A surface of leucines, valines, prolines and a tryptophan, interspersed with polar groups, poses a chemical problem: a binder must cover the greasy parts without stripping water from polar atoms it cannot partner. Here that surface belongs to a GreA/GreB transcription elongation factor C-terminal domain-containing protein from Burkholderiales, and the binder is a nanobody.

Target sequence: MTTPSPLPLADAERLLTELDHQRLRRHASSHGALRDLLDNADLLPSPQLPGDVVSMNSEVEVLEPGSGRLQRLTLCYPAEADAEQGRISVLSPVGLSLLGRAVGSQARWQAGQGAVGALHIRALRYQPEAAGDFHR

Starting nanobody: EVQLVESGGGVVQPGGSLRLSCAASGFTFNLSDEAWYRQAAGIERELIASITFGDTTNYVDSVKGRFTISRDNSENTMYLQMNSLRAEDTGLYYCARYDLFVEDGLYWGQGTLVTVSS

Modelled complex:
């Protein structure tokens, strides 16, 4: 039995900075879900990004719905991933579901056999844009 | 670093039961989808049971009602309870884990052999 086709990410539109969008485009040629996200995102200049939206290099607190466990994750580019430091690649299922979504919403993904997983975006502990770090 | 270790395989008579275990270690995050696959001689590895991070289970028709997948997150262990075993259930059983925080996060165990014969 083959793995079912992935569910498209048909969630609400993502909100990205122009800088993150430009930098992520380099990864999109080999990653269809990222390409679709980038093609459909609403773009803003970095200083205009709302402070509650997950951007690249944001530190995000997520809540696992079943266990109630809180985890802190830093969303990063693939080369910077380091699970022991809580740094997750934007290309991971959780990472791709977080990018461009606001605190208070859910990050959602389709797993094998068509099941849908979700994490609640509880807080944004650091956002480069809110901190004035527009070159990160 | 990351390991999946199956155990519980063996030889059993038709109609018998076995319980397979898959112990996971070395994963930083405890959010995964998990599955059991089996491979009979001369056949491609096939998915037989799965469990999502949210505990939704799925089974192929040939094992529904006879096999039960479960897991204990406090022990980082997944199980497959196999009842009413048949000769066609003979094969090598693999656990698989998809780490949702890692690109291409599919990991496999080494397999445990189940032989159903009289």
């Amino acid at each position: 039995m083959t793995t079912p086709s992935p569910l498209p990410l048909a969630d609400a539109e993502r909100l990205l900075t122009e800088l993150d969008h430009q930098r992520l485009r380099r990864h999109a040629s080999s990653h269809g879900a990222l390409r679709d996200l980038l093609d459909n995102a609403d773009l803003l200049p970095s200083p205009q990004l709302p402070g509650d939206v997950v951007s690249m290099n944001s530190e995000v607190e997520v809540l696992e719905p079943g266990s109630g466990r809180l985890q802190r994750l830093t969303l990063c580019y693939p080369a910077e991933a380091d699970a022991e430091q809580g740094r997750i690649s934007v290309l991971s299922p959780v990472g791709l579901s977080l990018l461009g979504r606001a605190v208070g919403s859910q990050a959602r993904w389709q797993a094998g056999q068509g099941a849908v997983g979700a994490l609640h975006i509880r807080a944004l502990r650091y956002q480069p844009e809110a901190a004035g770090d527009f070159h990160r | 670093e990351v390991q999946l270790v199956e155990s519980g395989g063996g030889v059993v008579q038709p109609g018998g039961s076995l319980r397979l275990s898959c112990a996971a270690s070395g994963f930083t995050f405890n959010l995964s989808d998990e599955a059991w696959y089996r491979q009979a001689a001369g056949i491609e590895r096939e998915l037989i049971a799965s469990i999502t991070f949210g505990d939704t289970t799925n089974y192929v028709d040939s094992v529904k009602g006879r096999f039960t997948i479960s897991r204990d997150n406090s022990e980082n262990t997944m199980y497959l309870q196999m009842n009413s075993l048949r000769a066609e259930d003979t094969g090598l059983y693999y656990c698989a884990r998809y780490d949702l925080f890692v690109e291409d996060g599919l990991y496999w165990g080494q397999g445990t052999l189940v032989t159903v014969s009289s």

All structures and outcomes here are model predictions, untested by experiment. Numbering is sequential along each chain and follows no antibody scheme. Each step mutates the parent, the best nanobody so far, and only an improvement replaces it.

## Step 1: V102L+E103D

Binder Val102 grazes target Ser92 and Pro93, while its CDR3 neighbor Glu103 hydrogen-bonds to target Ser89 and rests against Leu91. V102L+E103D: keep or toss?

Toss; predicted binding worsens. The model cannot place this variant reliably, so contacts cannot say which mutation is responsible.

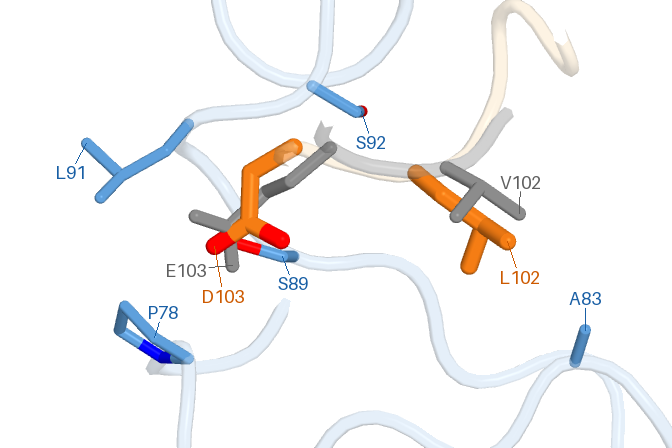
V102L+E103D, with old side chains gray, new ones orange, and target residues including Ser89, Leu91 and Ser92 blue. The close-ups each come from a single predicted structure, whose polar contacts are dashed; some don't hold up in repeat predictions, and the text doesn't count them.

## Step 2: N30Y

Asn30, in the binder's CDR1, just reaches target Arg69. Does N30Y sacrifice binding strength?

No, predicted strength is preserved. The tyrosine finds no lasting partner, which probably explains why its ring adds nothing.

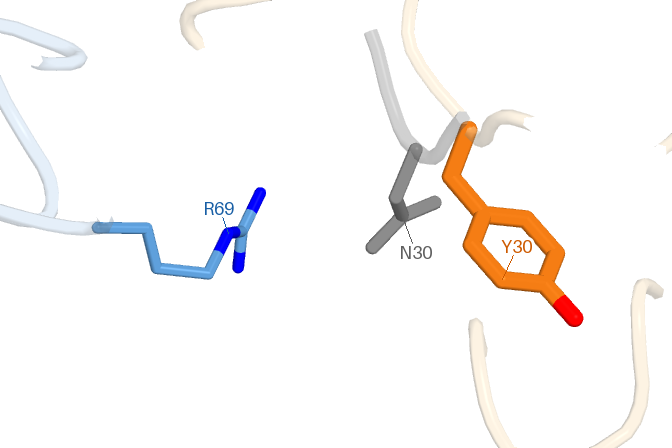
N30Y beside target Arg69.

## Step 3: L31M

Leu31, also in CDR1, leans on target Leu119. Does L31M enhance binding?

No, computed binding is essentially unaltered. Methionine touches target Glu64 as well as Leu119, and binder Asn58 gains a hydrogen bond to the backbone of target Gln113. The cost of ordering a flexible side chain may offset these additions.

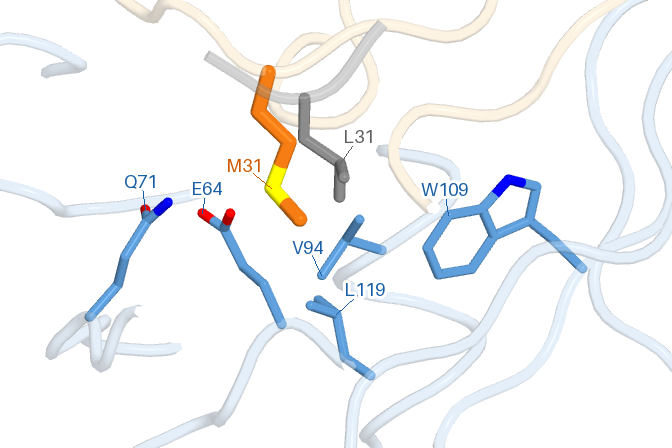
L31M near target Glu64, Trp109 and Leu119.

## Step 4: F53Y+F101L

In CDR2, Phe53 lies against target Pro65 and Trp109. In CDR3, Phe101 meets target Leu73, Ile88 and Val94. F53Y+F101L: keep or toss?

Either; predicted binding is about the same, so the parent stays. Leu101 holds the same hydrophobic cluster, while Tyr53 shifts to target Glu64 and Leu119, hydrogen-bonding to the glutamate. Binder Thr28 leaves target Ala83. A neutral pair can conceal opposing effects.

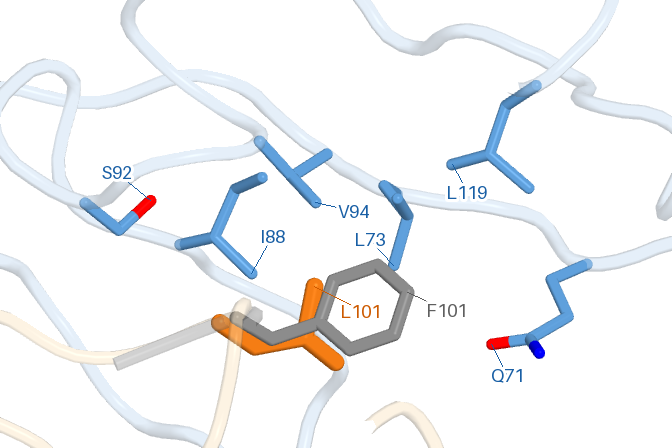
F101L among target Leu73, Ile88 and Val94.

## Step 5: F53S+F101L

The parent still has Phe53 on target Pro65 and Trp109, and Phe101 on the hydrophobic cluster. Does F53S+F101L sacrifice binding strength?

No, predicted strength improves, and both mutations carry forward. Leu101 again keeps the cluster and binder Thr28 again loses target Ala83. Ser53 only brushes target Glu64 and Trp109. Only position 53 differs from step 4, so serine outdoes tyrosine here, perhaps because the tyrosine's hydroxyl is costly to accommodate.

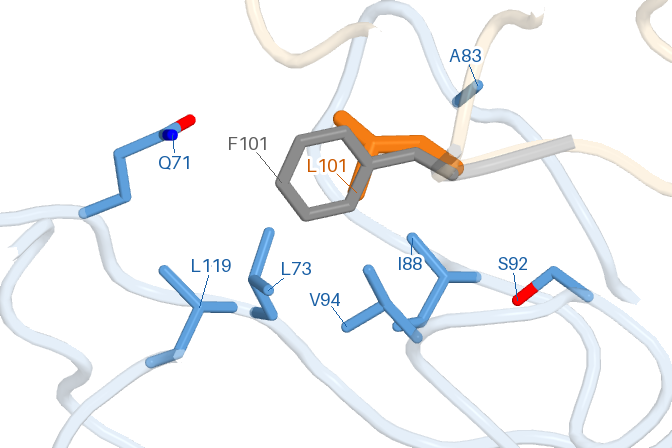
F101L with target Leu73, Ala83, Ile88 and Val94.

## Step 6: N30E+E103Q

In this parent, binder Asn30 makes a backbone hydrogen bond to target Arg69, and binder Glu103 engages target Ser89 and Leu91. Does N30E+E103Q enhance binding?

No, it reduces modelled binding. Glu30 forms a salt bridge with target Arg69, but Gln103 loses target Ser89, and binder Tyr37 and Asn58 lose contacts too. The salt bridge plausibly cannot repay these losses, though neither mutation is tested alone.

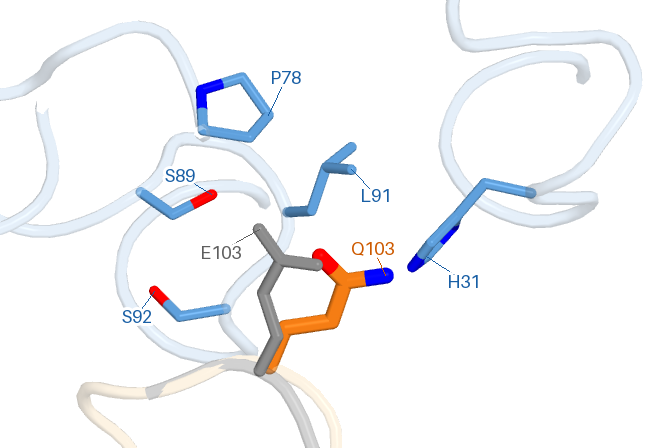
E103Q near target His31, Ser89 and Leu91.

## Step 7: Y98R+L100F

In CDR3, Tyr98 lines target Pro4, Ser5 and Pro6, hydrogen-bonding to the Pro4 backbone. Binder Leu100 touches target Pro6, Pro93 and Trp109 and pairs backbones with Val94. Y98R+L100F: keep or toss?

Either; expected binding hardly moves, and the parent stays. Arg98 only skims the target's N-terminus, and binder Asp33, Tyr37 and Trp108 lose contacts. Phe100 trades target Pro6 for Ala111 and keeps the backbone hydrogen bond, which may hold the loop steady.

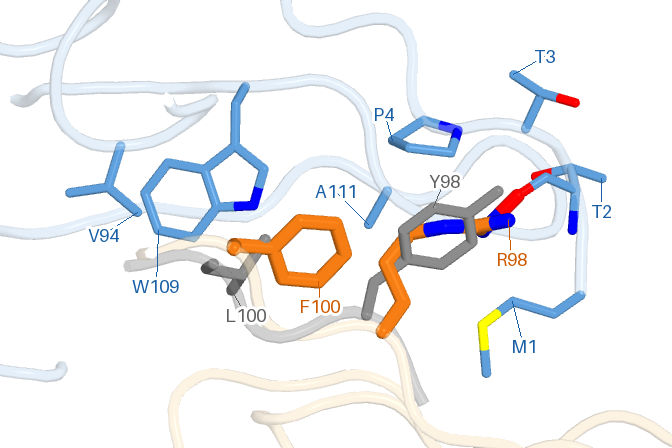
Y98R+L100F with target Thr3, Pro4, Val94, Trp109 and Ala111.

## Step 8: F29Y+D104G

Phe29 in CDR1 now only grazes target Gln71, and Asp104 in CDR3 has no stable partner. Does F29Y+D104G sacrifice binding strength?

No, computed strength is preserved. Tyr29 contacts target Ala83 and hydrogen-bonds to its backbone, while Gly104 stays unengaged. Binder Glu103 switches from target Ser89 to His31, and binder Tyr37 leaves target Thr3, so gains and losses may cancel.

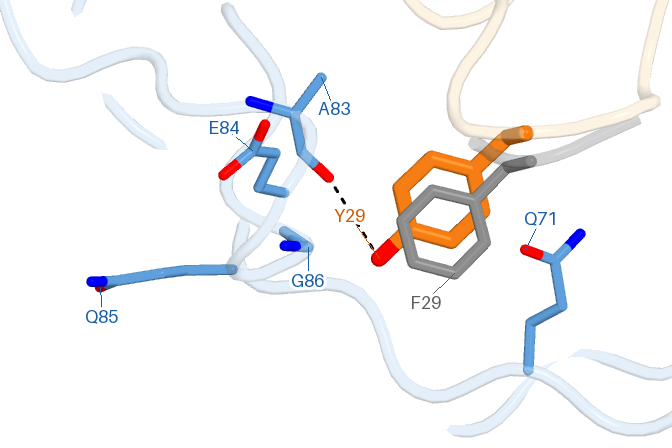
F29Y near target Gln71, Ala83 and Gly86.

## Step 9: F29Y+L31I

Binder Phe29 remains lightly against target Gln71, and binder Leu31 touches target Glu64 and Leu119. Does F29Y+L31I enhance binding?

Yes, it enhances predicted binding and becomes the parent. Tyr29 settles on target Gln71, Leu73 and Gly86, hydrogen-bonding to the Gly86 backbone, and Ile31 keeps leucine's partners. Binder Tyr98 moves its hydrogen bond from target Pro4 to Ser5. Tyr29 sits differently than in step 8, so the β-branched isoleucine may help position it, but the credit belongs to the pair.

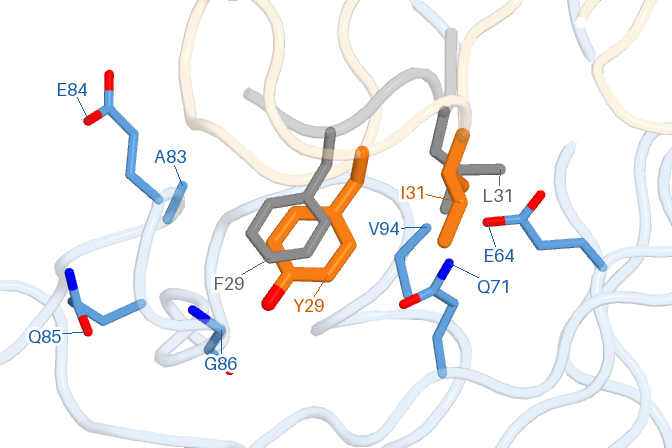
F29Y+L31I with target Glu64, Gln71 and Gly86.

## Step 10: S53F

Binder Ser53 makes only glancing contact with target Gly66, Trp109 and Ala118. S53F: keep or toss?

Keep; predicted binding improves, giving a new parent. The restored ring covers target Glu64, Trp109 and Leu119, probably burying nonpolar surface without tyrosine's hydroxyl to accommodate. Binder Tyr37, Thr52 and Thr56 gain contacts, while Tyr29 and Asp33 lose hydrogen bonds. In hindsight, F101L probably drives the gain in step 5, although CDR1 now differs.

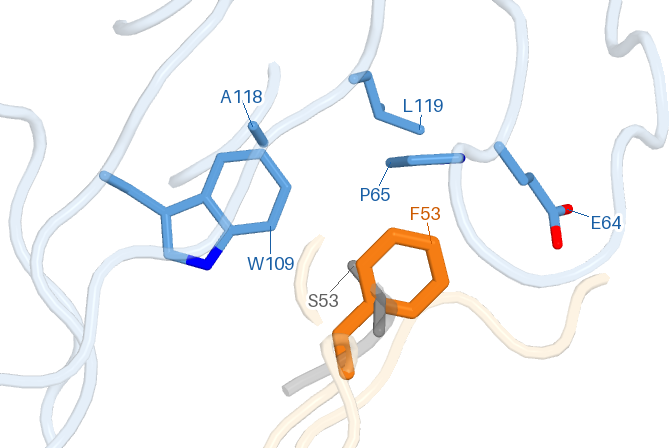
S53F against target Glu64, Trp109 and Leu119.

## Step 11: Y29L+T52L

Binder Tyr29 spans target Gln71, Leu73 and Gly86, and Thr52 in CDR2 touches target Ala111. Does Y29L+T52L sacrifice binding strength?

Yes, predicted strength falls sharply. Leu29 scarcely reaches target Gln71 and Leu73, and Leu52 picks up target Ala115 as binder Thr56 loses it. Removing the broad ring is a likely cause, but T52L may contribute.

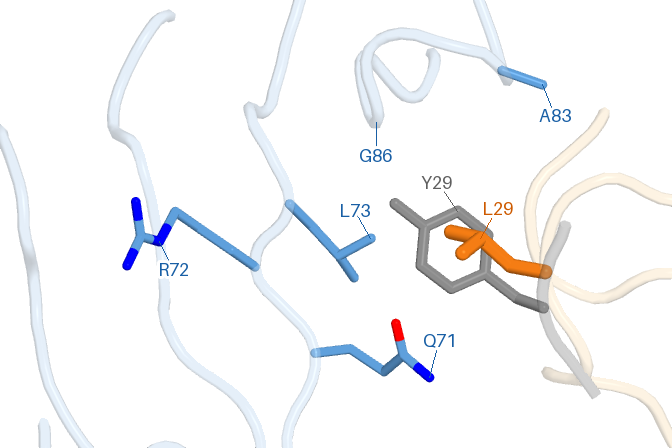
Y29L near target Gln71, Leu73 and Gly86.

## Step 12: V102Y

Binder Val102 lightly touches target Ala83, Ser92 and Pro93. Does V102Y enhance binding?

No, it greatly reduces modelled binding. Tyr102 presses on target Ala83, and contacts shift at binder Asp33, Tyr37, Leu47 and Thr52. The bulky ring may push the nanobody out of position: light contact need not mean spare room.

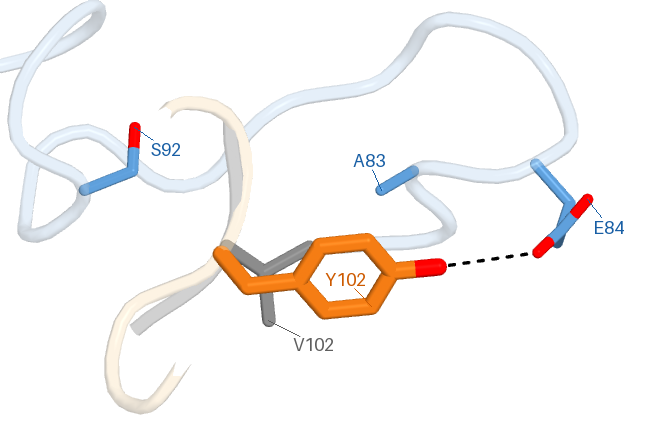
V102Y beside target Ala83, Glu84 and Ser92.

## Step 13: L106I

Leu106, late in the binder's CDR3, makes no persistent target contact. L106I: keep or toss?

Either; predicted binding is unaffected, and the parent stays. Isoleucine is equally unengaged, so the interface probably does not feel the swap.

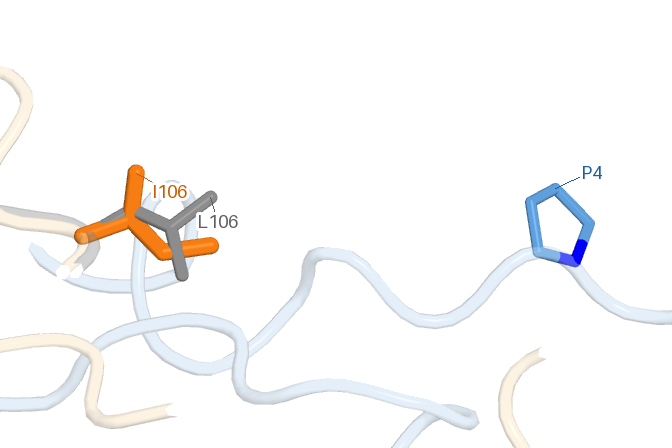
L106I with target Pro4.

## Step 14: Y98Q

Binder Tyr98 lies along target Pro4, Ser5 and Pro6. Does Y98Q sacrifice binding strength?

No, expected strength is preserved, although Gln98 retains only target Pro6. The target's N-terminal stretch may be too flexible for its contacts to be worth much.

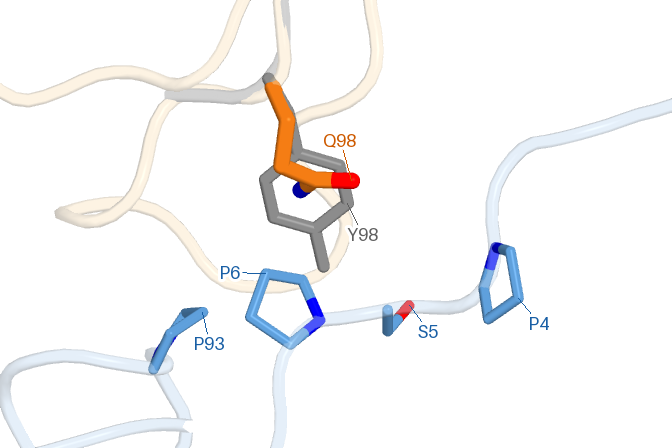
Y98Q near target Pro4, Ser5 and Pro6.

## Step 15: Y98V+L106I

The parent retains Tyr98 along target Pro4 to Pro6, and its Leu106 is unengaged. Does Y98V+L106I enhance binding?

No, computed binding is about the same. Val98 keeps target Pro6, Ile106 reaches target Thr3, and binder Tyr37 loses its hydrogen bond to the backbone of target Thr2. Again, these N-terminal contacts seem to matter little.

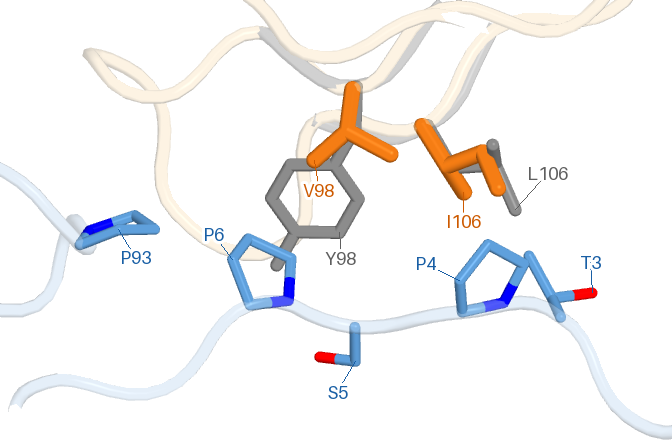
Y98V+L106I with target Thr3, Pro4, Ser5 and Pro6.

## Step 16: Y29H+Y98I

Binder Tyr29 covers target Gln71, Leu73 and Gly86, and binder Tyr98 lines target Pro4 to Pro6. Y29H+Y98I: keep or toss?

Toss; predicted binding worsens. His29 holds no stable contact, while Ile98 keeps target Pro6. Since position 98 tolerates glutamine and valine, the smaller, more polar ring at 29 is the likelier cause.

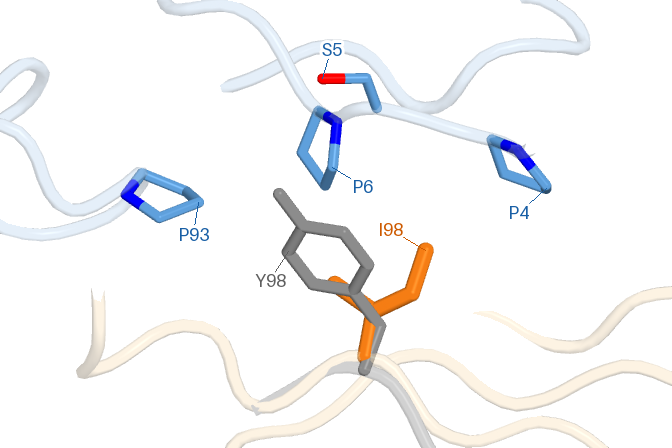
Y98I near target Pro4, Ser5, Pro6 and Pro93.

## What this target wants

The best design is the step 10 variant. It differs from the start by F29Y+L31I+F101L and is predicted to bind far better, with a confidently modelled interface.

Final nanobody: EVQLVESGGGVVQPGGSLRLSCAASGFTYNISDEAWYRQAAGIERELIASITFGDTTNYVDSVKGRFTISRDNSENTMYLQMNSLRAEDTGLYYCARYDLLVEDGLYWGQGTLVTVSS

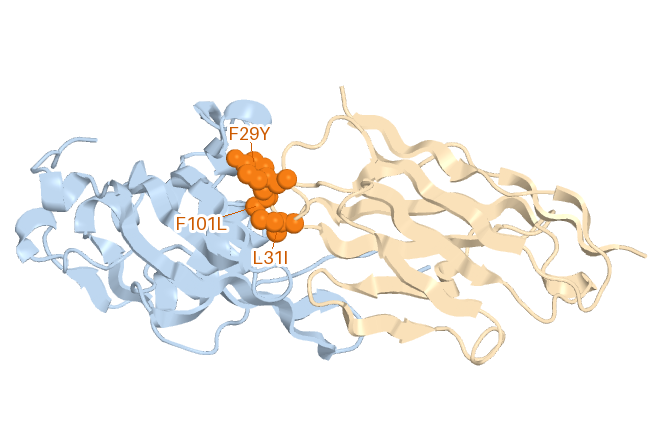
The final complex, target pale blue and binder pale orange, with side chains that differ from the start as orange spheres.

The predictions favor a hydrophobic center: binder Leu101 on target Leu73, Ile88 and Val94, and binder Leu100 on target Pro93 and Trp109, its backbone paired with Val94. Around it, they favor phenylalanine at binder position 53 over target Trp109 and Leu119, and tyrosine at 29 across target Gln71, Leu73 and Gly86, together with isoleucine at 31. Glutamate at binder position 103, hydrogen-bonded to target Ser89, looks worth keeping, though it is only ever changed alongside another residue.

Binder positions 30, 98 and 106 tolerate some change without predicted benefit. The predictions argue against bulk at 102 and, less directly, against leucine or histidine at 29, tyrosine at 53, and shortening or neutralizing Glu103.